The target is PTS lactose/cellobiose transporter subunit IIA: MVDLQIENIMQIIANAGNAKSEGMEALQYAKKGEFTSAHEHLESANNSLTQAHNAQTKLLSEEASGTKFEVNLITIHSQDHLMNAITFIDLVTEIISILEEKKS

Our starting nanobody, numbered sequentially along its chain, is: QVQLVESGGGLVQPGGSLRLSCAASGFNFKIYNMYWVRQPPGKGLEWVSGITLLKRTTIYADSVEGRFTIIRDNDKKMVYLQMTSLKTEDTAVYYCAKGRYFAEHGFLIYEGQGTQVTVSS

Structure prediction before any mutation:
């Protein structure tokens, strides 16, 4: 088994970053009133969060099965990226909802 | 206030079919992923199926894949679960839920009373 911890850590970071980027794109389109494009980017952001969460779930499952992972800075960094992306997308979603409600 | 109202449950024989409905109100339905979860008798909640806001991705629990189909209608704010080839193990109260990303754990919000599906010979 190739280093599962590092592989999943990189997946968390990459997908969290992509989610934030797509969320930002969604917000920019919503600010212009282009809600079809905003929804497309929001779905892409949500899919990236799913991939990041799946990678985290793989780590949690391996630890629960008895695998001992080292706690190090890059592991902690991946958790910061994930939590920040989740919170960011939650806020973006509410902002888009507000903008869409006001335009309708 | 978020409302999710499930309906369409009933008693069916093994091998039968049912279509569950979920009427949503009180939130911007079309920007959330939607899910079905179920609670078998005497057990905890089980995730069943999910569909993304643009309907581009559907996912299913292994136990129902090939037999259940999740469908959403964003204009009518409805989610459906088309169930076929029903088994006694599918007996449960079925709830619909909303969320922002696919997670088999956590972060699903459900508010309804659910709809009972009973599969027995």

Every structure and outcome here is computed, so the verdicts describe predicted interface quality and nothing measured in an experiment.

With the starting design as our reference, we begin with L53A, L54Y and H105G, a variant that underperforms in silico. In the reference, both leucines rest against the target's H39 and E43 and hydrogen-bond to E43 through their backbones, while the binder's H105 only grazes target H53. The variant cannot be placed reliably on the target. Reshaping the leucine pair is a plausible cause, but the three changes cannot be separated.

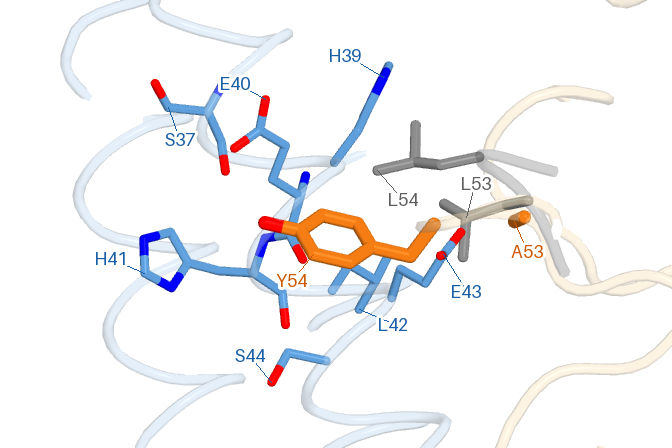
L54Y and L53A, overlaid on the reference pose near target H39, E40 and E43, with old side chains in gray, new ones in orange and target residues in blue. Dashes in these pictures mark polar contacts in a single prediction; the text counts only contacts that most of the models share.

Next comes T52S, which outperforms the reference in silico. Serine keeps threonine's hydroxyl, and with it the hydrogen bond and packing against target E43. Elsewhere, the binder's F102 comes away from target T50. Nothing in these contacts clearly explains the gain, but we carry S52 forward.

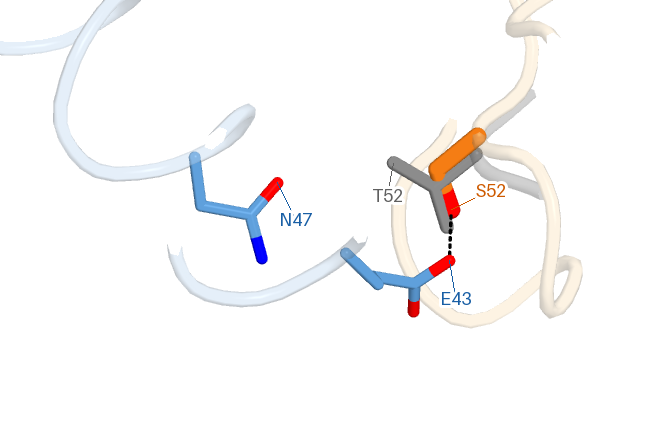
T52S beside target E43 and N47.

With A103L, the design underperforms in the prediction. The reference's alanine has no stable contact with the target, and the leucine variant has no dependable pose. The loop may lack room for a larger side chain in this arrangement, though the contacts do not establish that.

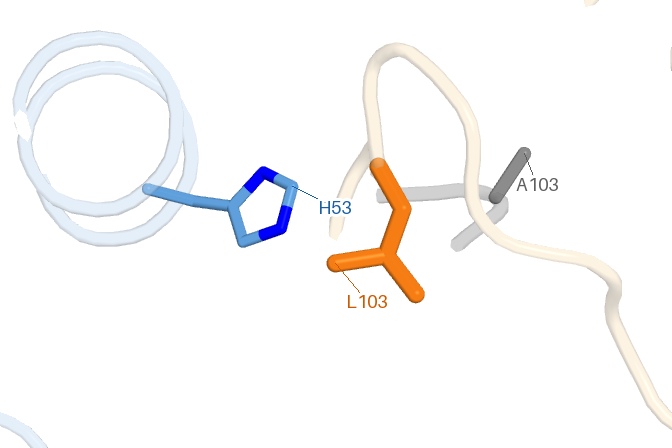
A103L next to target H53.

Now take L53R, L54Y and R56W together: they underperform badly in silico. The reference lays its two leucines against target H39 and E43, and its R56 forms a salt bridge with target E40. The variant puts bulky replacements at all three positions, removes the charge at 56 and yields no trustworthy complex. An arginine at 53 does not seem to compensate, even beside this acidic patch.

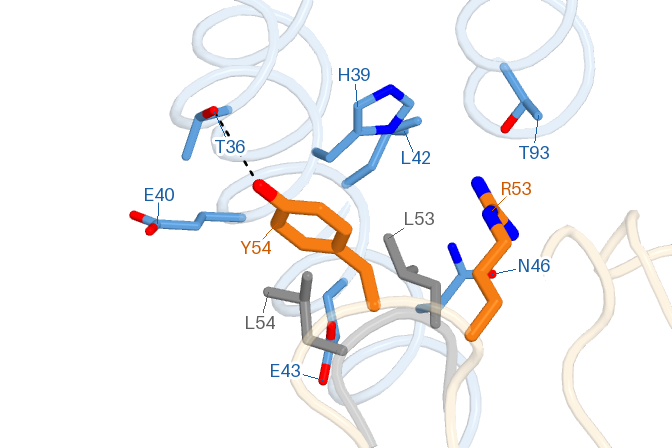
L54Y and L53R with target H39, E40, L42 and E43.

Pairing R56G with Y101V gives a variant that underperforms computationally. Glycine cannot make arginine's salt bridge to target E40, and valine is much shorter than the tyrosine that lies against target N46, L49 and I86. Without a reliable pose, this variant cannot tell us which loss matters.

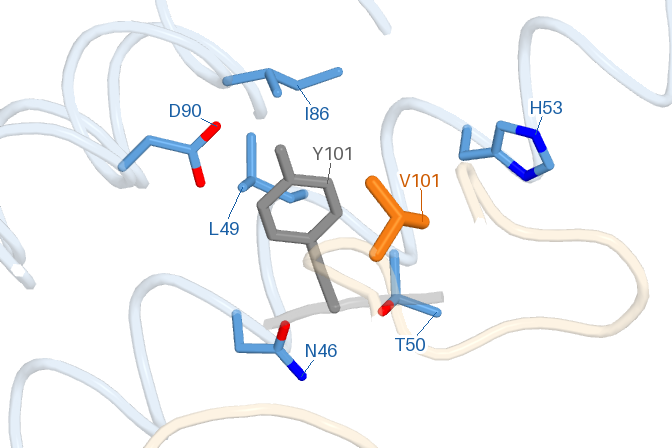
Y101V among target N46, L49, H53 and I86.

The combination of Y32F, N33P and Y101V outperforms the reference in silico. Without its hydroxyl, residue 32 gives up a hydrogen bond to target E94, but its ring now lies along T93, E94 and S97. Proline at 33 just brushes target N46, as asparagine did, and V101 holds no steady contact.

Around them, the interface shifts. The binder's I31 reaches target I96, its L53 reaches L42, and its R56 adds a backbone hydrogen bond to E43, while its K30 and R100 shed some contacts. Better seating against the helices may explain the gain, although no single change can claim it. We keep all three, and we see that the tyrosine at 101 is dispensable in this setting.

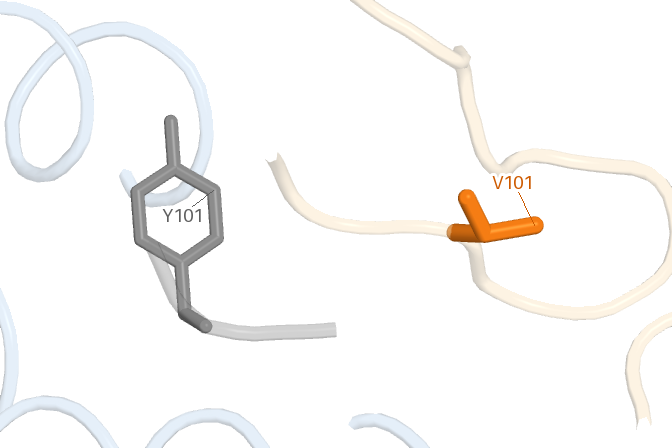
Y101V, with the previous binder overlaid on the new pose and no target residue near enough to draw.

H105D performs about level with the reference in silico. Histidine touches target M83, whereas aspartate finds no lasting partner, which suggests that this contact contributes little. The reference keeps H105.

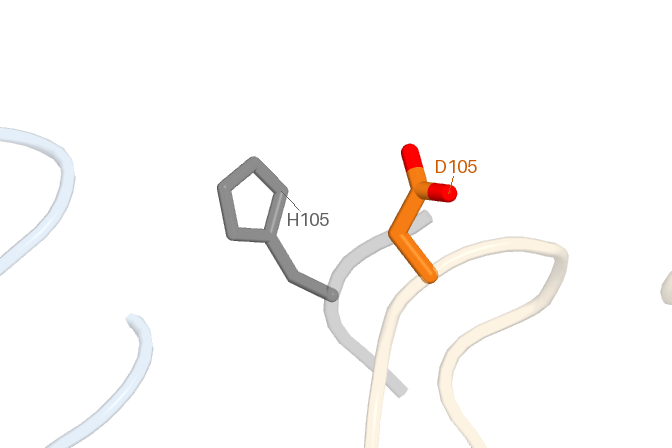
H105D, with the previous binder superposed on the new pose and no target residue within drawing range.

We return to A103L, and on this background it outperforms the reference in the prediction. Alanine skims target H53 and leucine makes no consistent contact, so the contacts leave the gain unexplained. The same change has now gone both ways, presumably because the changes at 32, 33 and 101 alter its surroundings. L103 joins the reference.

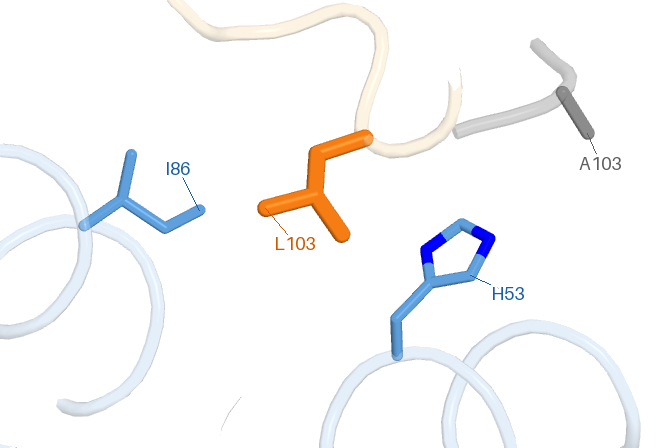
A103L near target H53 and I86, with the previous binder overlaid on the new pose.

The single change I31H underperforms by a wide margin in silico. Isoleucine nestles among target H39, T93, I96 and S97, and with histidine no convincing pose emerges. A flat, polar ring is probably a poor substitute for a branched hydrocarbon in this partly nonpolar niche.

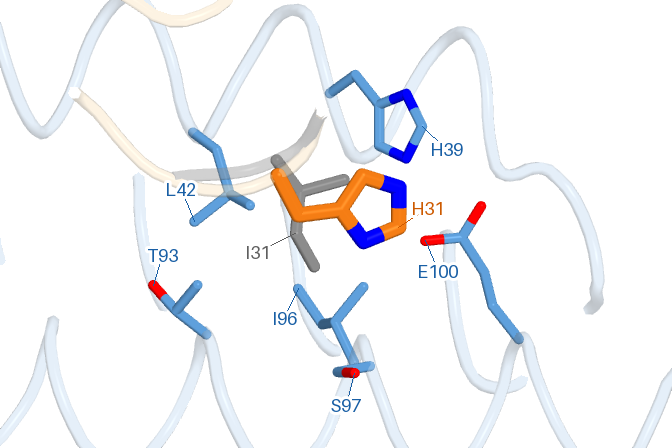
I31H, overlaid on the reference pose among target H39, T93, I96 and S97.

What about N28T? In silico, it underperforms. Asparagine hydrogen-bonds to target E100, while threonine bonds to target S97 and E101 and also leans on S97. Gaining partners is evidently not enough, and the longer amide's reach to E100 may suit this edge of the interface better.

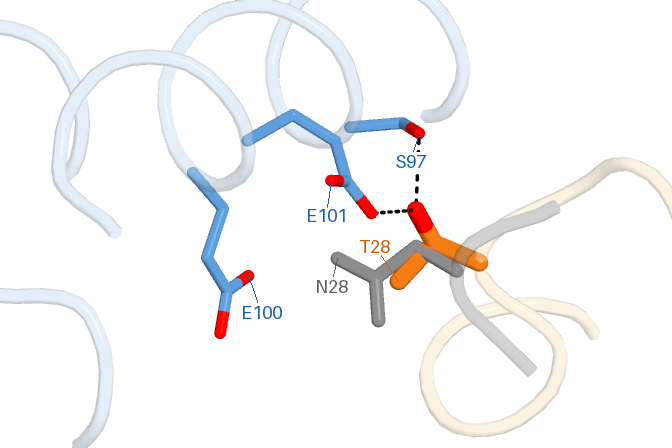
N28T alongside target S97, E100 and E101.

A variant carrying L54Y, R100H and H105G underperforms heavily in the calculation. The reference's R100 forms a salt bridge with target D90, hydrogen-bonds to N46 and rests on L49. Histidine, shorter and mostly neutral, is unlikely to do all that. But the variant, which has no reliable pose, also replaces the leucine beside target E40 and E43 and the histidine on target M83, so we cannot single out position 100.

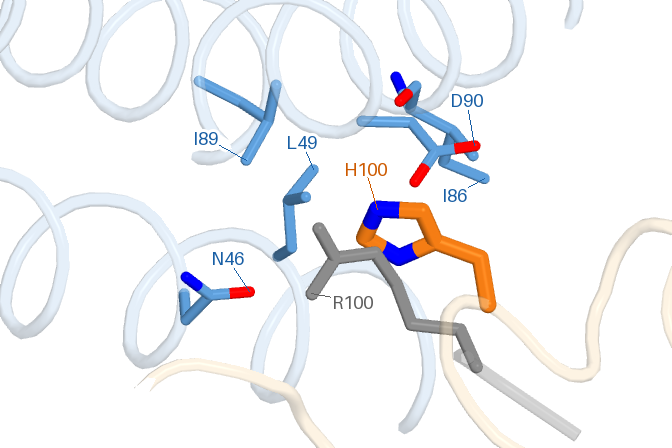
R100H with target N46, L49, I86 and D90.

Together, S52T and E104T outperform the reference in silico. Threonine at 52 keeps the hydrogen bond to target E43 and adds packing against N46, and the binder's T57 now meets target T50. Residue 104 has no steady contact before or after, though removing a negative charge might help against an acidic target. Since serine came out ahead earlier, either the preference at 52 depends on context or E104T supplies the gain. Both changes go forward.

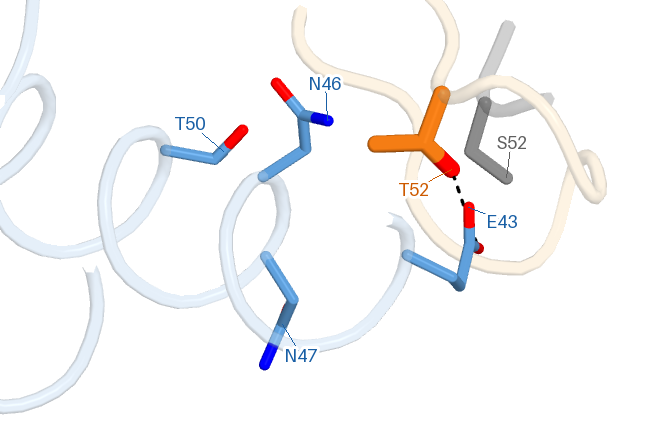
S52T beside target E43, N46, N47 and T50.

When we make L53A, L54V and R56G, the design underperforms severely in silico. In the reference, these three residues cover target H39, E40, L42 and E43, and each makes a backbone hydrogen bond to E43. Backbone bonds could in principle survive the changes, yet the variant finds no credible pose. The larger side chains probably help hold this loop against the helix.

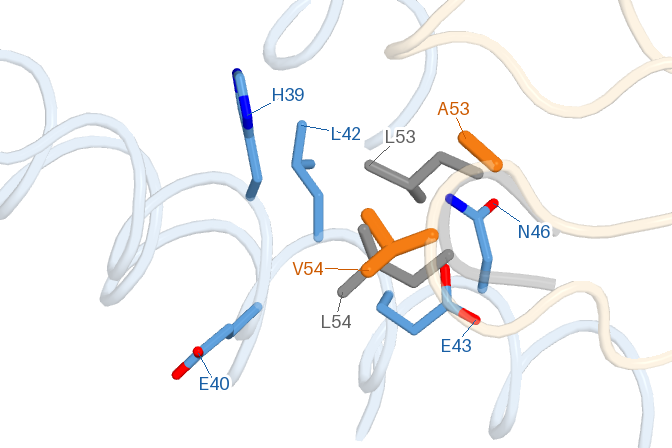
L54V and L53A facing target H39, E40, L42 and E43.

R56K with V101S greatly underperforms the reference in the prediction. Lysine keeps the positive charge and the contacts with target E43, but loses the salt bridge to E40. Serine, where valine barely reached target H53, now hydrogen-bonds to target D90 and touches I89. Meanwhile, the binder's K98 loses its salt bridge to target E94, and its P33 and T52 leave target N46. The new bonds apparently fail to repay these losses, though either change could be responsible.

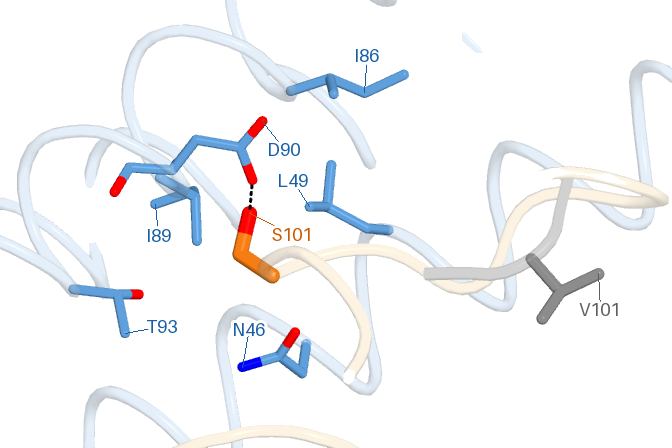
V101S near target I89, D90 and T93, with the previous binder overlaid on the new pose.

On its own, F102D underperforms sharply in silico. The reference's phenylalanine sits against target H53, M83 and I86, a largely nonpolar patch, and the aspartate variant cannot be positioned with confidence. We can infer a double cost: the ring's packing disappears, and a charge arrives where little can offset its loss of water.

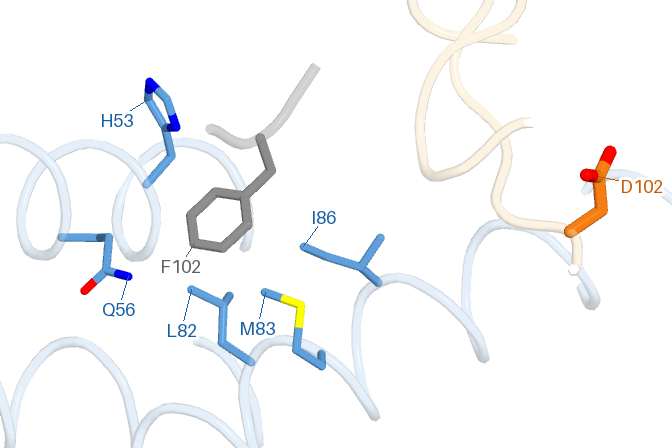
F102D, overlaid on the reference pose near target H53, M83 and I86.

Consider F32Y, R56G and F102I, which together underperform by a large margin in silico. Tyrosine regains the hydrogen bond to target E94, but glycine loses the E40 salt bridge and scarcely meets E43, and isoleucine fails to hold the patch that phenylalanine covered. The binder's K30 also loses its salt bridge to target E100, and its I31 slips off I96. The restored hydrogen bond seems small beside losses across the whole interface.

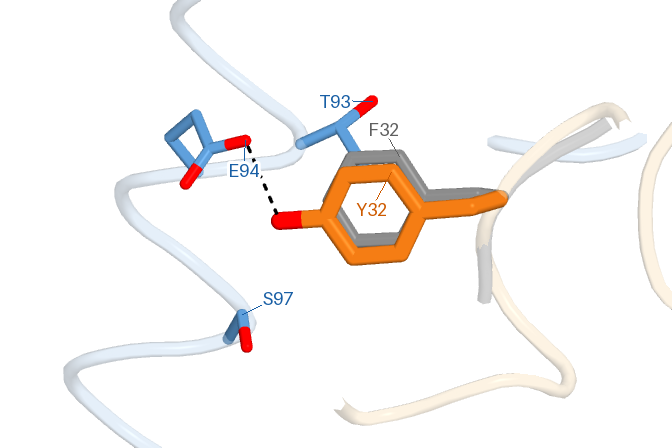
F32Y against target T93, E94 and S97.

Combining F32T and L54K produces a variant that strongly underperforms in silico. Threonine only grazes target T93, where phenylalanine covered both T93 and E94. Lysine gains a salt bridge to target E40 and touches H39, while the binder's L53 loses its own contact with H39. The missing ring is a plausible cause, but a cost from the lysine cannot be excluded.

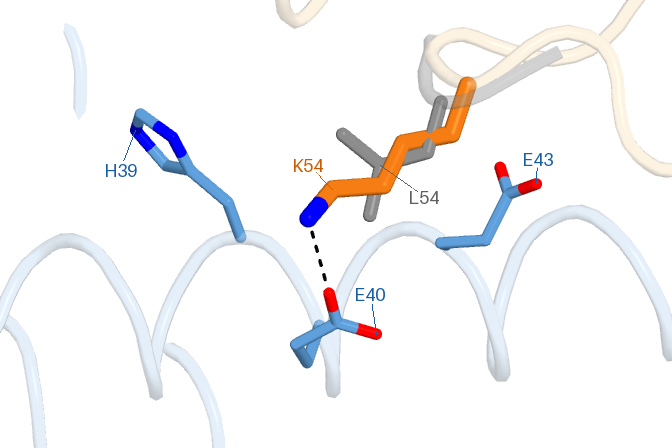
L54K with target H39, E40 and E43.

The best design overall is therefore the reference carrying Y32F, N33P, Y101V, A103L and E104T, with position 52 back at threonine. It far outperforms the start in silico, and its interface is predicted with confidence.

Its sequence is: QVQLVESGGGLVQPGGSLRLSCAASGFNFKIFPMYWVRQPPGKGLEWVSGITLLKRTTIYADSVEGRFTIIRDNDKKMVYLQMTSLKTEDTAVYYCAKGRVFLTHGFLIYEGQGTQVTVSS

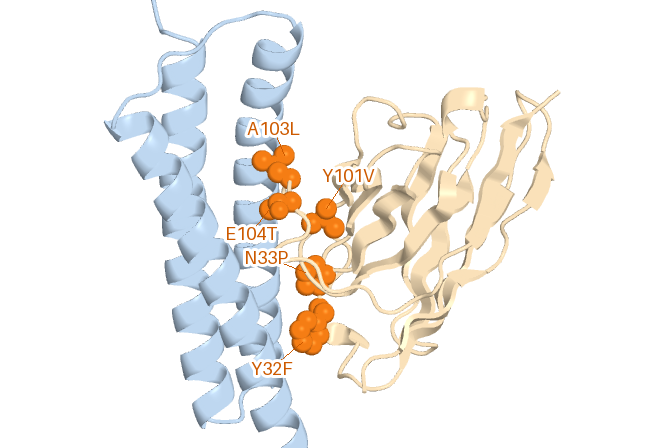
The whole final complex, with the target in pale blue, the binder in pale orange and the side chains that differ from the start as orange spheres.

So what does this target want from a binder? The predictions favor nonpolar side chains fitted against its helices. The clearest cases, each tested by a single change, are the binder's branched I31, among target H39, T93, I96 and S97, and its aromatic F102, on target H53, M83 and I86. A ring at binder position 32, over target T93 and E94, and leucines at 53 and 54, around target E43, also appear favored, though that evidence comes from combined changes.

Around this packing, the favored design answers the target's acidic residues. The binder's R56 pairs with E40, its R100 with D90, its K98 with E94 and its K30 with E100. Its N28 adds a hydrogen bond to target E100, and a small hydroxyl side chain at 52 joins the loop's backbone in holding target E43. Binder positions 101 and 103 seem to depend on context, and 105 tolerates aspartate.

The predictions argue against histidine at 31, a negative charge at 102, and wholesale shrinking or enlarging of the side chains at 53, 54 and 56. They also discourage trading established packing or salt bridges for a new polar contact, so judge each change by what happens across the whole modelled interface.